Target, a class IV aminotransferase from Actinomycetota: MSVLGDFYRLEDGELTPVIESFAEVQLKVADSWLVDEGRVRSFDAHLERFGSWVVSEDSRQQQYLPGYFAEIRRILPRVGRWFPRMEYHAEQPADLRLYLRLREAPEKVNSLTLWTYPEADPRHNPTVKGPDLSLCQQLRRHANMNGADEAVITDSRGFVAEGALSALVWWRGDVLCSSNDQTKWLASITRDEVFSIANQMGFEVRVENVKPSDLASLPVWALSSLNGIMPVRSWIGVADDLPESSNLDAFLKRLKLLGTQLG

Starting nanobody (VHH), numbered sequentially rather than by an antibody scheme: QVQLQESGGGLVQPGGSLRLSCAASGFTFSSYSMYWVRQAPEKGLEWVSTIFSRSLATYYKDSVKGRFTVSRDNAKNTLYLQMNSLKPEDAAQYYCAARDQWSNDYEGYRGQGTQVTVSS

Predicted structure:
């Protein structure tokens, strides 16, 4: 019936508004996805991923998750573009830890300029989402100060890992490539969607270790749950103008078709 | 630094109307979801209405839906609540509140409030 605000907590089987302030605590687990006119890509995958990490933090949460997910389905808006976030607040009482932040989606970003973060990867915890989210937002702000839209993170050998808030893929002819995941942190759901599309269309998928300079003449896509596929137009210090893949339009269409209407 | 100043409260008869205003300063108003909340003497703080910053989507507590209208003017940093068909149960201190929907700061801002009294 009604959406009660922008911040909710599961309480007694229902999501209720949180209108009081509380002290900032370390966010242990989070997950976000786009709701576009009531349509969501890979909604069950987002719920399952969040649920599995929450249970690994506290197995008692298993009893609350089905009601939490049902309540999320009930209150998500069916009109407009939204970017909600599930949040696990471990410092709260056990029955009051599951939160939903309802956020309006930012304007859609259709292409990007990249900037390589010049220091070692500052992220530390591949098994817990939450603490690194603030750090990744800071890295993206550094990119913005340098005239780019996204920061590229490299490992200690200078190989591309990913964007601060995006995954990166690139095309070598008809082969869709991604970085070899050097950490155990969670893989992008959007990358999984794009890889699934590639497989269905008969493209080969490959992982490899590359430095930014190795990508200077290849089509590069940034991937996120918010924006889907964003072709990279330029990469500061690497390429002033990157080519566009002839596959872009086909992938954009297929990605959109993965969306399902919330009931 | 941040200020939210409510105004427009007063005494009104049942069935009457009031228009509340909230002047905001000290933050980027256009980035914040804005809320009306209220507190009656025998009740805790109760959510009344939300308006989002970009889509201007509005949401209401069921008991006020159809009678109250929330609106905002981002150019003037002002939030409004038009209250029609007022009932005795609407009598409360009304607060303007704001929360940045994108920050990891779970604190928000709330004004001092304006009193609405509905005499029977």
């Amino acid at each position: 019936m009604s959406v009660l605000g922008d911040f909710y907590r599961l309480e007694d089987g229902e999501l209720t508004p949180v209108i009081e302030s509380f002290a900032e605590v370390q966010l242990k687990v989070a997950d976000s996805w786009l709701v576009d006119e009531g349509r969501v890509r890979s909604f069950d995958a987002h719920l399952e991923r969040f649920g599995s990490w929450v249970v690994s933090e506290d197995s008692r949460q298993q009893q609350y998750l089905p009601g939490y997910f049902a309540e999320i389905r009930r209150i998500l808006p069916r009109v407009g573009r939204w970017f909600p976030r599930m949040e696990y607040h471990a410092e709260q009482p056990a029955d009051l830890r599951l939160y939903l932040r309802l956020r309006e989606a930012p304007e859609k970003v259709n292409s990007l300029t990249l900037w390589t973060y010049p220091e070692a990867d500052p992220r530390h915890n591949p098994t817990v989402k939450g603490p690194d989210l603030s750090l990744c937002q800071q890295l993206r702000r550094h990119a913005n100060m340098n005239g780019a839209d996204e920061a590229v993170i490299t490992d200690s050998r200078g190989f591309v890992a990913e964007g601060a808030l995006s995954a990166l893929v690139w095309w070598r002819g008809d082969v869709l490539c991604s970085s070899n995941d050097q950490t155990k942190w969670l893989a992008s759901i959007t990358r999984d969607e794009v890889f699934s599309i590639a497989n269905q269309m008969g493209f080969e998928v490959r992982v490899e270790n590359v430095k930014p300079s190795d990508l200077a003449s290849l089509p590069v896509w940034a991937l996120s749950s918010l924006n889907g596929i964003m072709p990279v137009r330029s990469w500061i210090g690497v390429a002033d103008d990157l080519p566009e893949s002839s596959n872009l339009d086909a992938f954009l269409k297929r990605l959109k078709l993965l969306g399902t209407q919330l009931g | 630094q941040v200020q939210l100043q409510e105004s427009g409260g007063g005494l009104v008869q049942p069935g009457g109307s009031l228009r509340l205003s909230c002047a905001a300063s000290g933050f980027t108003f256009s980035s914040y979801s804005m809320y009306w909340v209220r507190q009656a003497p025998e009740k805790g703080l109760e959510w009344v209405s939300t308006i989002f910053s970009r889509s201007l989507a509005t949401y209401y507590k069921d008991s006020v839906k159809g009678r109250f209208t929330v609106s905002r003017d981002n150019a003037k940093n002002t939030l409004y609540l038009q209250m029609n068909s007022l009932k005795p149960e609407d009598a409360a201190q009304y607060y303007c509140a704001a929360r940045d929907q994108w920050s990891n700061d779970y604190e928000g801002y709330r004004g001092q409030g304006t009193q609405v009294t509905v005499s029977s």

The site consists mostly of target loops, with a few strand residues. The nanobody's CDR2 sits against target Trp82 and Glu104, its CDR1 meets Asp6, and its framework covers Leu4 and Ile19. CDR3 runs along target Arg101 to Pro106 and reaches a patch formed by Phe7, Phe22, Glu87 and His89. All structures and binding effects described here are computed, and none is an experimental measurement.

The first substitution, S33V, changes a CDR1 serine that only grazes target Asp6. It is predicted to strengthen binding and becomes the baseline. Valine also makes little contact with Asp6, and some contacts elsewhere disappear, including binder Trp102 against target Phe83, so the modelled interface does not explain the gain.

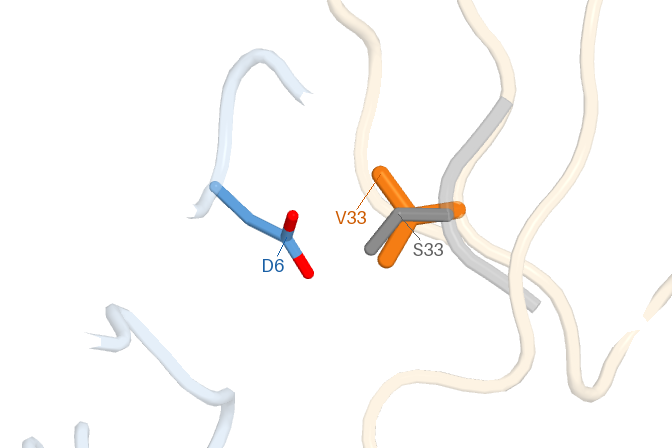
S33V beside target Asp6, with the old side chain in gray, the new one in orange and the target in blue. The close-ups each come from a single predicted structure, whose polar contacts are dashed; the text goes by what most predictions agree on, which may be fewer bonds.

Y106R replaces a CDR3 tyrosine that lies against target Phe7, Phe22, His89 and Arg101 and hydrogen-bonds to Glu87. Predicted binding is essentially unchanged, and the baseline keeps tyrosine. Arginine still touches Phe22 and forms a salt bridge with Glu87, which may compensate for the lost aromatic packing.

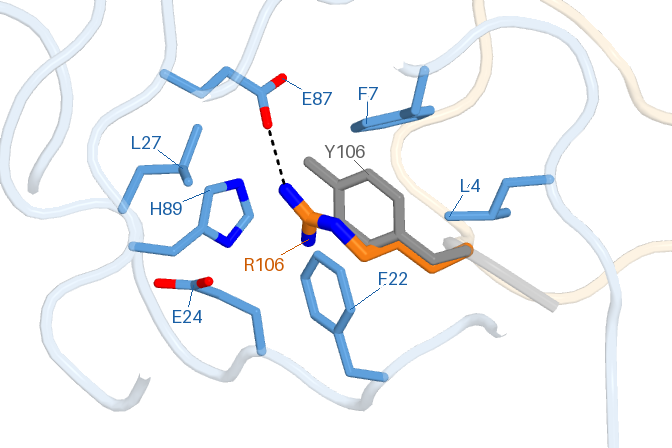
Y106R among target Phe7, Phe22, Glu87 and His89.

R99L removes a CDR3 arginine that, in the baseline model, only brushes target Asp6 and Arg101. The variant is predicted to bind far worse and is dropped. It cannot be placed on the target reliably, so there are no new contacts to interpret. A positive charge near Asp6 may matter more than the sparse contacts suggest.

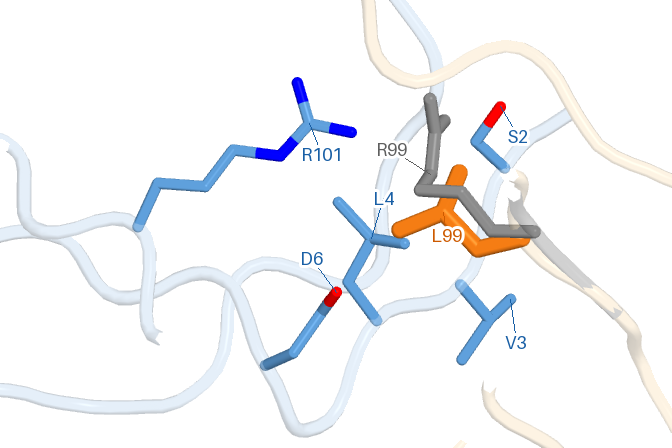
R99L laid onto the baseline pose, near target Leu4, Asp6 and Arg101.

In CDR2, S53R alters a serine that hydrogen-bonds to target Glu104 through both backbone and side chain. The calculation disfavors it, and serine stays. Arginine retains the backbone bond but forms no salt bridge, while binder Gln101 loses its bond to the Glu104 side chain. An opposite charge nearby is apparently not enough to justify the extra bulk.

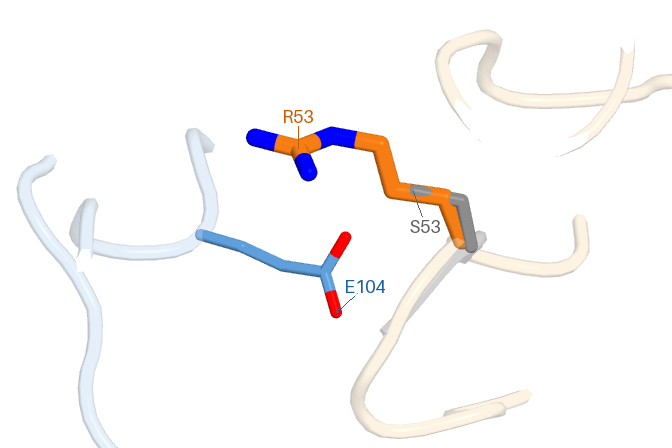
S53R next to target Glu104.

S53R/S55R also replaces binder Ser55, which holds target Glu104 in the same way as Ser53. Predicted binding is greatly reduced, and the pair is discarded. Binder Arg53 now forms a salt bridge with Glu104, but Arg55 has no lasting contact, and CDR3 loses backbone bonds to target Arg101. The larger penalty than with S53R alone suggests that arginine at 55 adds to the damage.

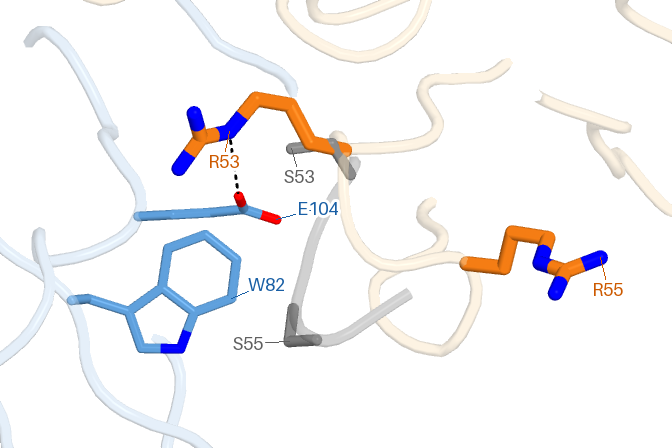
S53R/S55R with target Trp82 and Glu104.

S53P puts proline in place of the same Ser53, with its hydrogen bonds to target Glu104. This is predicted to improve binding, and it joins S33V in the baseline. The ring rests against Glu104 without those bonds, and binder Trp102 regains target Phe83. Proline restricts the backbone, so it may hold CDR2 in a shape that suits the site.

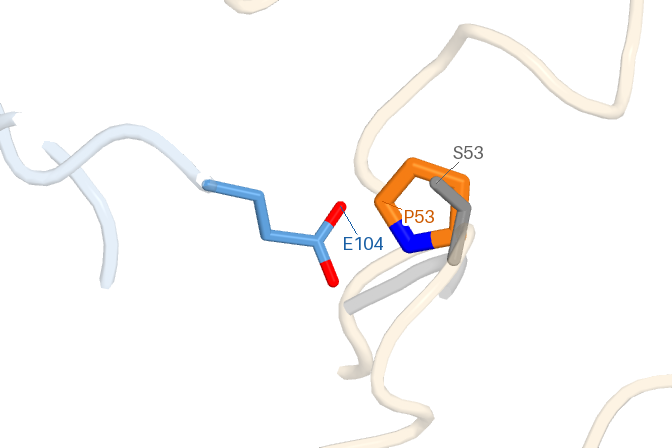
S53P alongside target Glu104.

P53Y exchanges that proline, packed against target Glu104, for a large aromatic residue. It is predicted to weaken binding, so proline remains. Tyrosine restores a backbone bond to Glu104 but loses the packing, and CDR3 gives up contacts with target Arg101, Glu104 and Ala105. As with arginine, a bulky side chain here seems to disturb the neighboring loop.

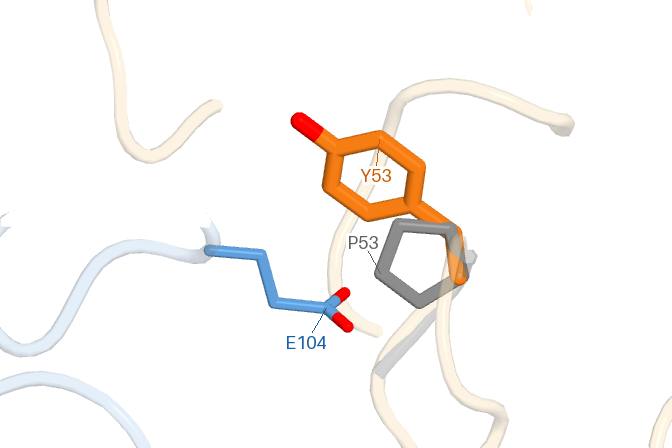
P53Y and target Glu104.

R99L appears again on the current baseline, where binder Arg99 forms a salt bridge with target Asp6 and leans on Phe7. The calculation strongly disfavors it, and the baseline stands. Once more the model finds no dependable binding position, consistent with an anchoring role for the arginine that a neutral, shorter leucine cannot fill.

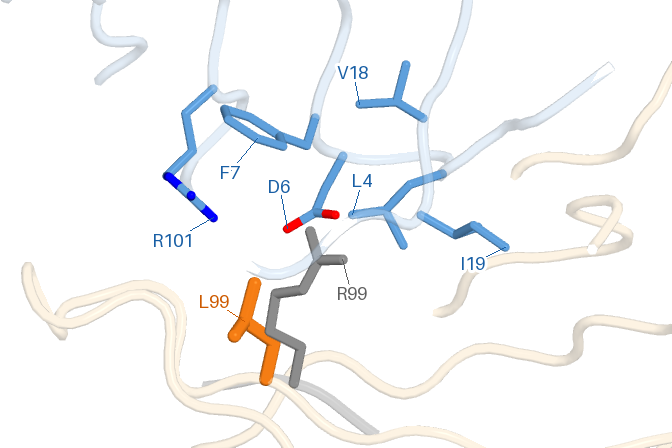
R99L near target Asp6, Phe7, Val18 and Arg101.

L56G/R99L combines that replacement of the salt-bridging arginine with glycine at binder Leu56, which only skims target Glu104. The variant is predicted to bind much worse and is not kept. Gly56 remains peripheral, while Leu99 makes only glancing contact with target Val3, Asp6 and Arg101. Given the results for R99L alone, the missing arginine is the likely cause.

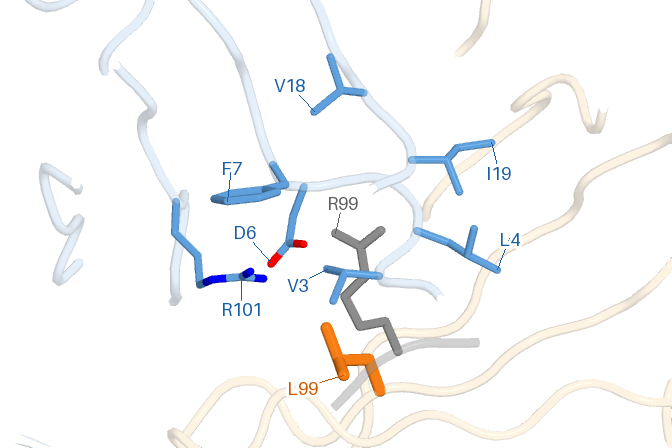
R99L from the paired variant, with target Val3, Asp6, Phe7 and Arg101.

V33D places an acid at binder Val33, which now packs against target Asp6. Predicted binding falls sharply, so valine is retained. The new carboxylate lies close to that of Asp6, and binder Thr50 loses contact with target Gly5. Repulsion between the negative charges is the simplest explanation.

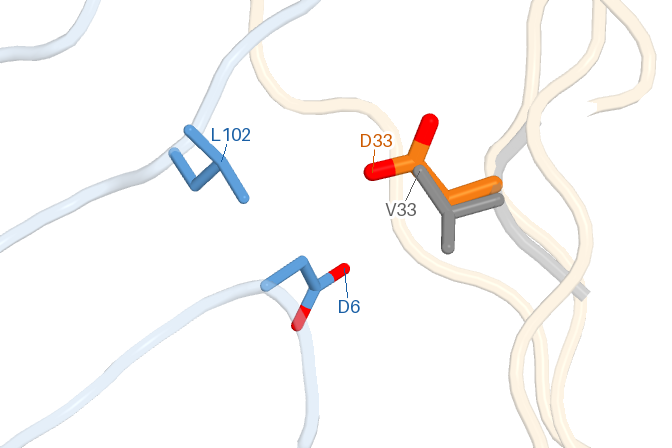
V33D with target Asp6 and Leu102.

P53G/Y106A trims both the proline against target Glu104 and the tyrosine spanning the patch around target Phe7 and Glu87. Predicted binding is about the same, and neither substitution is carried forward. Binder Gly53 hardly reaches Glu104, while Ala106 still touches target Phe7 and Phe22. New CDR3 contacts with target Arg85, Leu133 and Ser134 may offset the losses, although the separate effects of the substitutions are unknown.

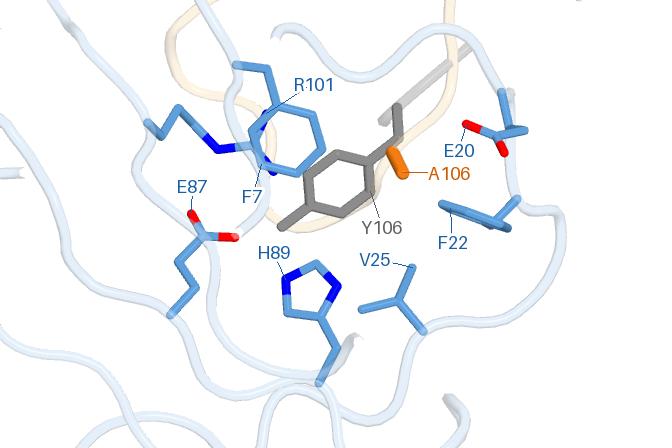
Y106A amid target Phe7, Phe22, Glu87 and His89.

N104D/G108L changes a CDR3 asparagine that hydrogen-bonds to target Arg85 and Gln137, and a glycine with no stable contact. The pair is favored by the calculation, and both enter the baseline. Binder Asp104 bonds to target Ser134 in a helix, and Leu108 settles against target Ile19. Binder Tyr35 and Glu107 also gain hydrogen bonds, to the target's Asp6 backbone and Ser21 respectively. Covering hydrophobic Ile19 plausibly helps, but neither substitution can be credited alone.

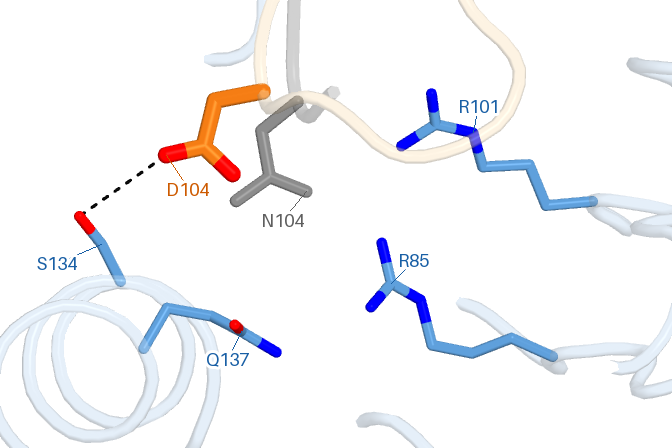
N104D near target Arg85, Arg101, Ser134 and Gln137.

F52H/S55K alters a CDR2 phenylalanine that contacts target Gly5, Asp6, Trp82, Leu102 and Glu104, along with the serine bonded to Glu104. Predicted binding is roughly unchanged, leaving the baseline as it is. Histidine loses Leu102 but hydrogen-bonds to the Gly5 backbone, and lysine keeps the backbone bond to Glu104. Gains and losses may balance, and the Ser55 hydroxyl appears dispensable in this setting.

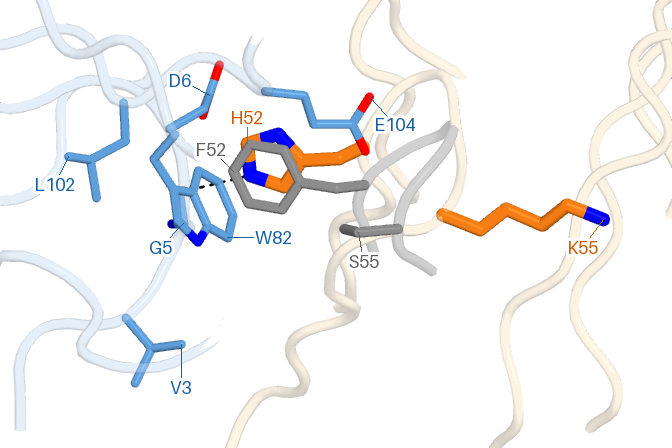
F52H/S55K with target Gly5, Asp6, Trp82, Leu102 and Glu104.

F52H/Y106L pairs the same histidine with a replacement for binder Tyr106, which packs in the patch around target Phe7 and bonds to Glu87. This is predicted to impair binding severely, and it is set aside. His52 makes the same contacts as before. Leu106 touches target Phe7, Phe22, Val25, His89 and Tyr99 but loses Glu87 and Arg101, and binder Arg99 now lies near the like-charged target Arg101. Since the alanine variant also lacks the Glu87 bond, an unfavorable rearrangement seems a likelier cause than that loss alone.

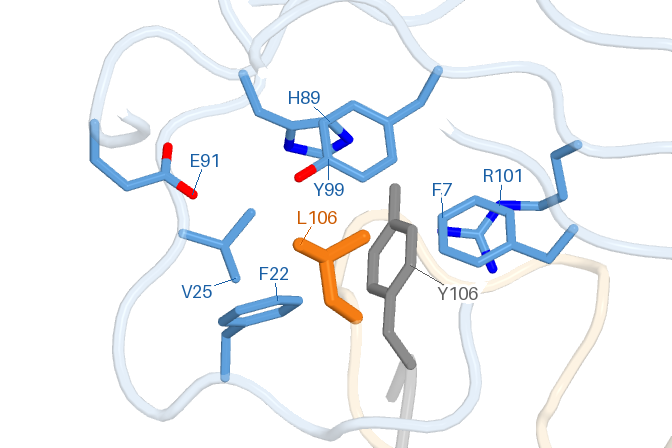
Y106L among target Phe7, Phe22, Val25, His89 and Tyr99.

R99D reverses the charge of the arginine that pairs with target Asp6, touches Phe7 and bonds to the Val18 backbone. The variant is predicted to bind far worse, and arginine stays. Aspartate sits close to Asp6, probably turning attraction into repulsion, and binder Asp100 and Ser103 lose their backbone bonds to target Arg101.

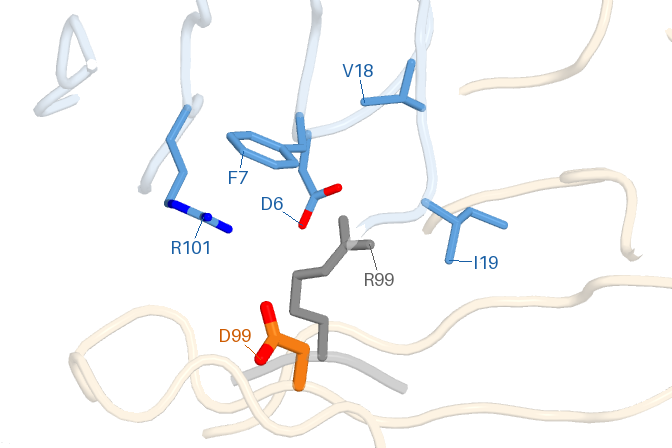
R99D beside target Asp6, Phe7, Val18 and Arg101.

T50S/Y106T shortens binder Thr50, which bonds to the target's Leu4 backbone and rests on Gly5, and removes the Tyr106 ring from its patch around target Phe7 and Glu87. Predicted binding is reduced, so neither is adopted. Ser50 scarcely reaches its former partners. Thr106 keeps target Phe7 and Phe22 and bonds to the Phe22 backbone, but loses the rest of the patch. Looser packing at either position could be responsible.

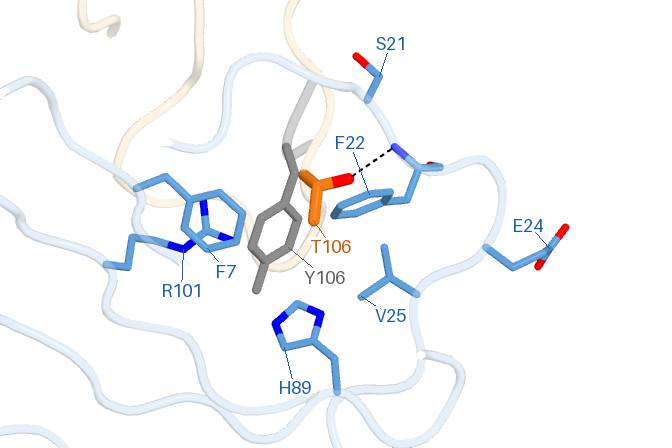
Y106T with target Phe7, Phe22, His89 and Arg101.

S103F puts an aromatic ring on a CDR3 serine whose backbone hydrogen-bonds to target Arg101. It is strongly disfavored by the calculation and is not retained. That bond disappears, the ring only grazes target Arg141, and binder Tyr35 loses contacts with target Gly5 and Asp6. The bulk probably shifts the loop without finding a surface to pack against.

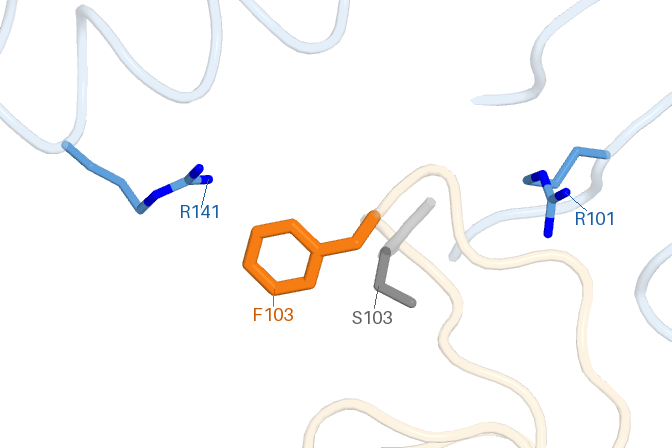
S103F near target Arg101 and Arg141.

The best design in the series carries S33V/S53P/N104D/G108L and is predicted to bind far better than the starting nanobody, with a confidently modelled interface.

Its sequence: QVQLQESGGGLVQPGGSLRLSCAASGFTFSSYVMYWVRQAPEKGLEWVSTIFPRSLATYYKDSVKGRFTVSRDNAKNTLYLQMNSLKPEDAAQYYCAARDQWSDDYELYRGQGTQVTVSS

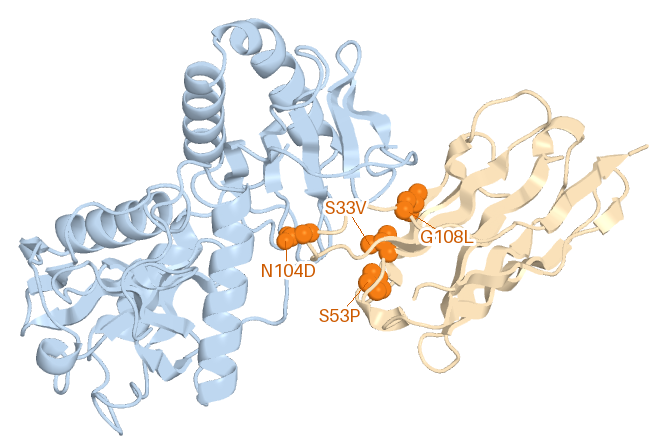
The whole complex, with the target in pale blue, the binder in pale orange and the side chains of S33V/S53P/N104D/G108L as orange spheres.

Around target Asp6, the predictions favor a binder that supplies a positive charge from Arg99, a small hydrophobic side chain at 33 and hydrogen bonds from Tyr35. Around target Glu104, they favor a compact residue at binder position 53, preferably proline, with backbone bonds from positions 54 and 55. In the modelled CDR3, Trp102 packs on target Phe83, Arg103 and Pro106, while a small Ser103 appears to help the backbone follow target Arg101. Binder Asp104 and Leu108 are favored as a pair, reaching target Ser134 and Ile19.

Binder Phe52 and Tyr106 pack broadly, yet some replacements leave predicted binding unchanged, so extensive contact does not make a residue indispensable. The predictions argue against acids at binder positions 33 and 99, leucine at 99, and bulky side chains at 53 or 103. They also suggest caution with Ser50, Arg55, and leucine or threonine at 106, each of which appears only within a disfavored pair.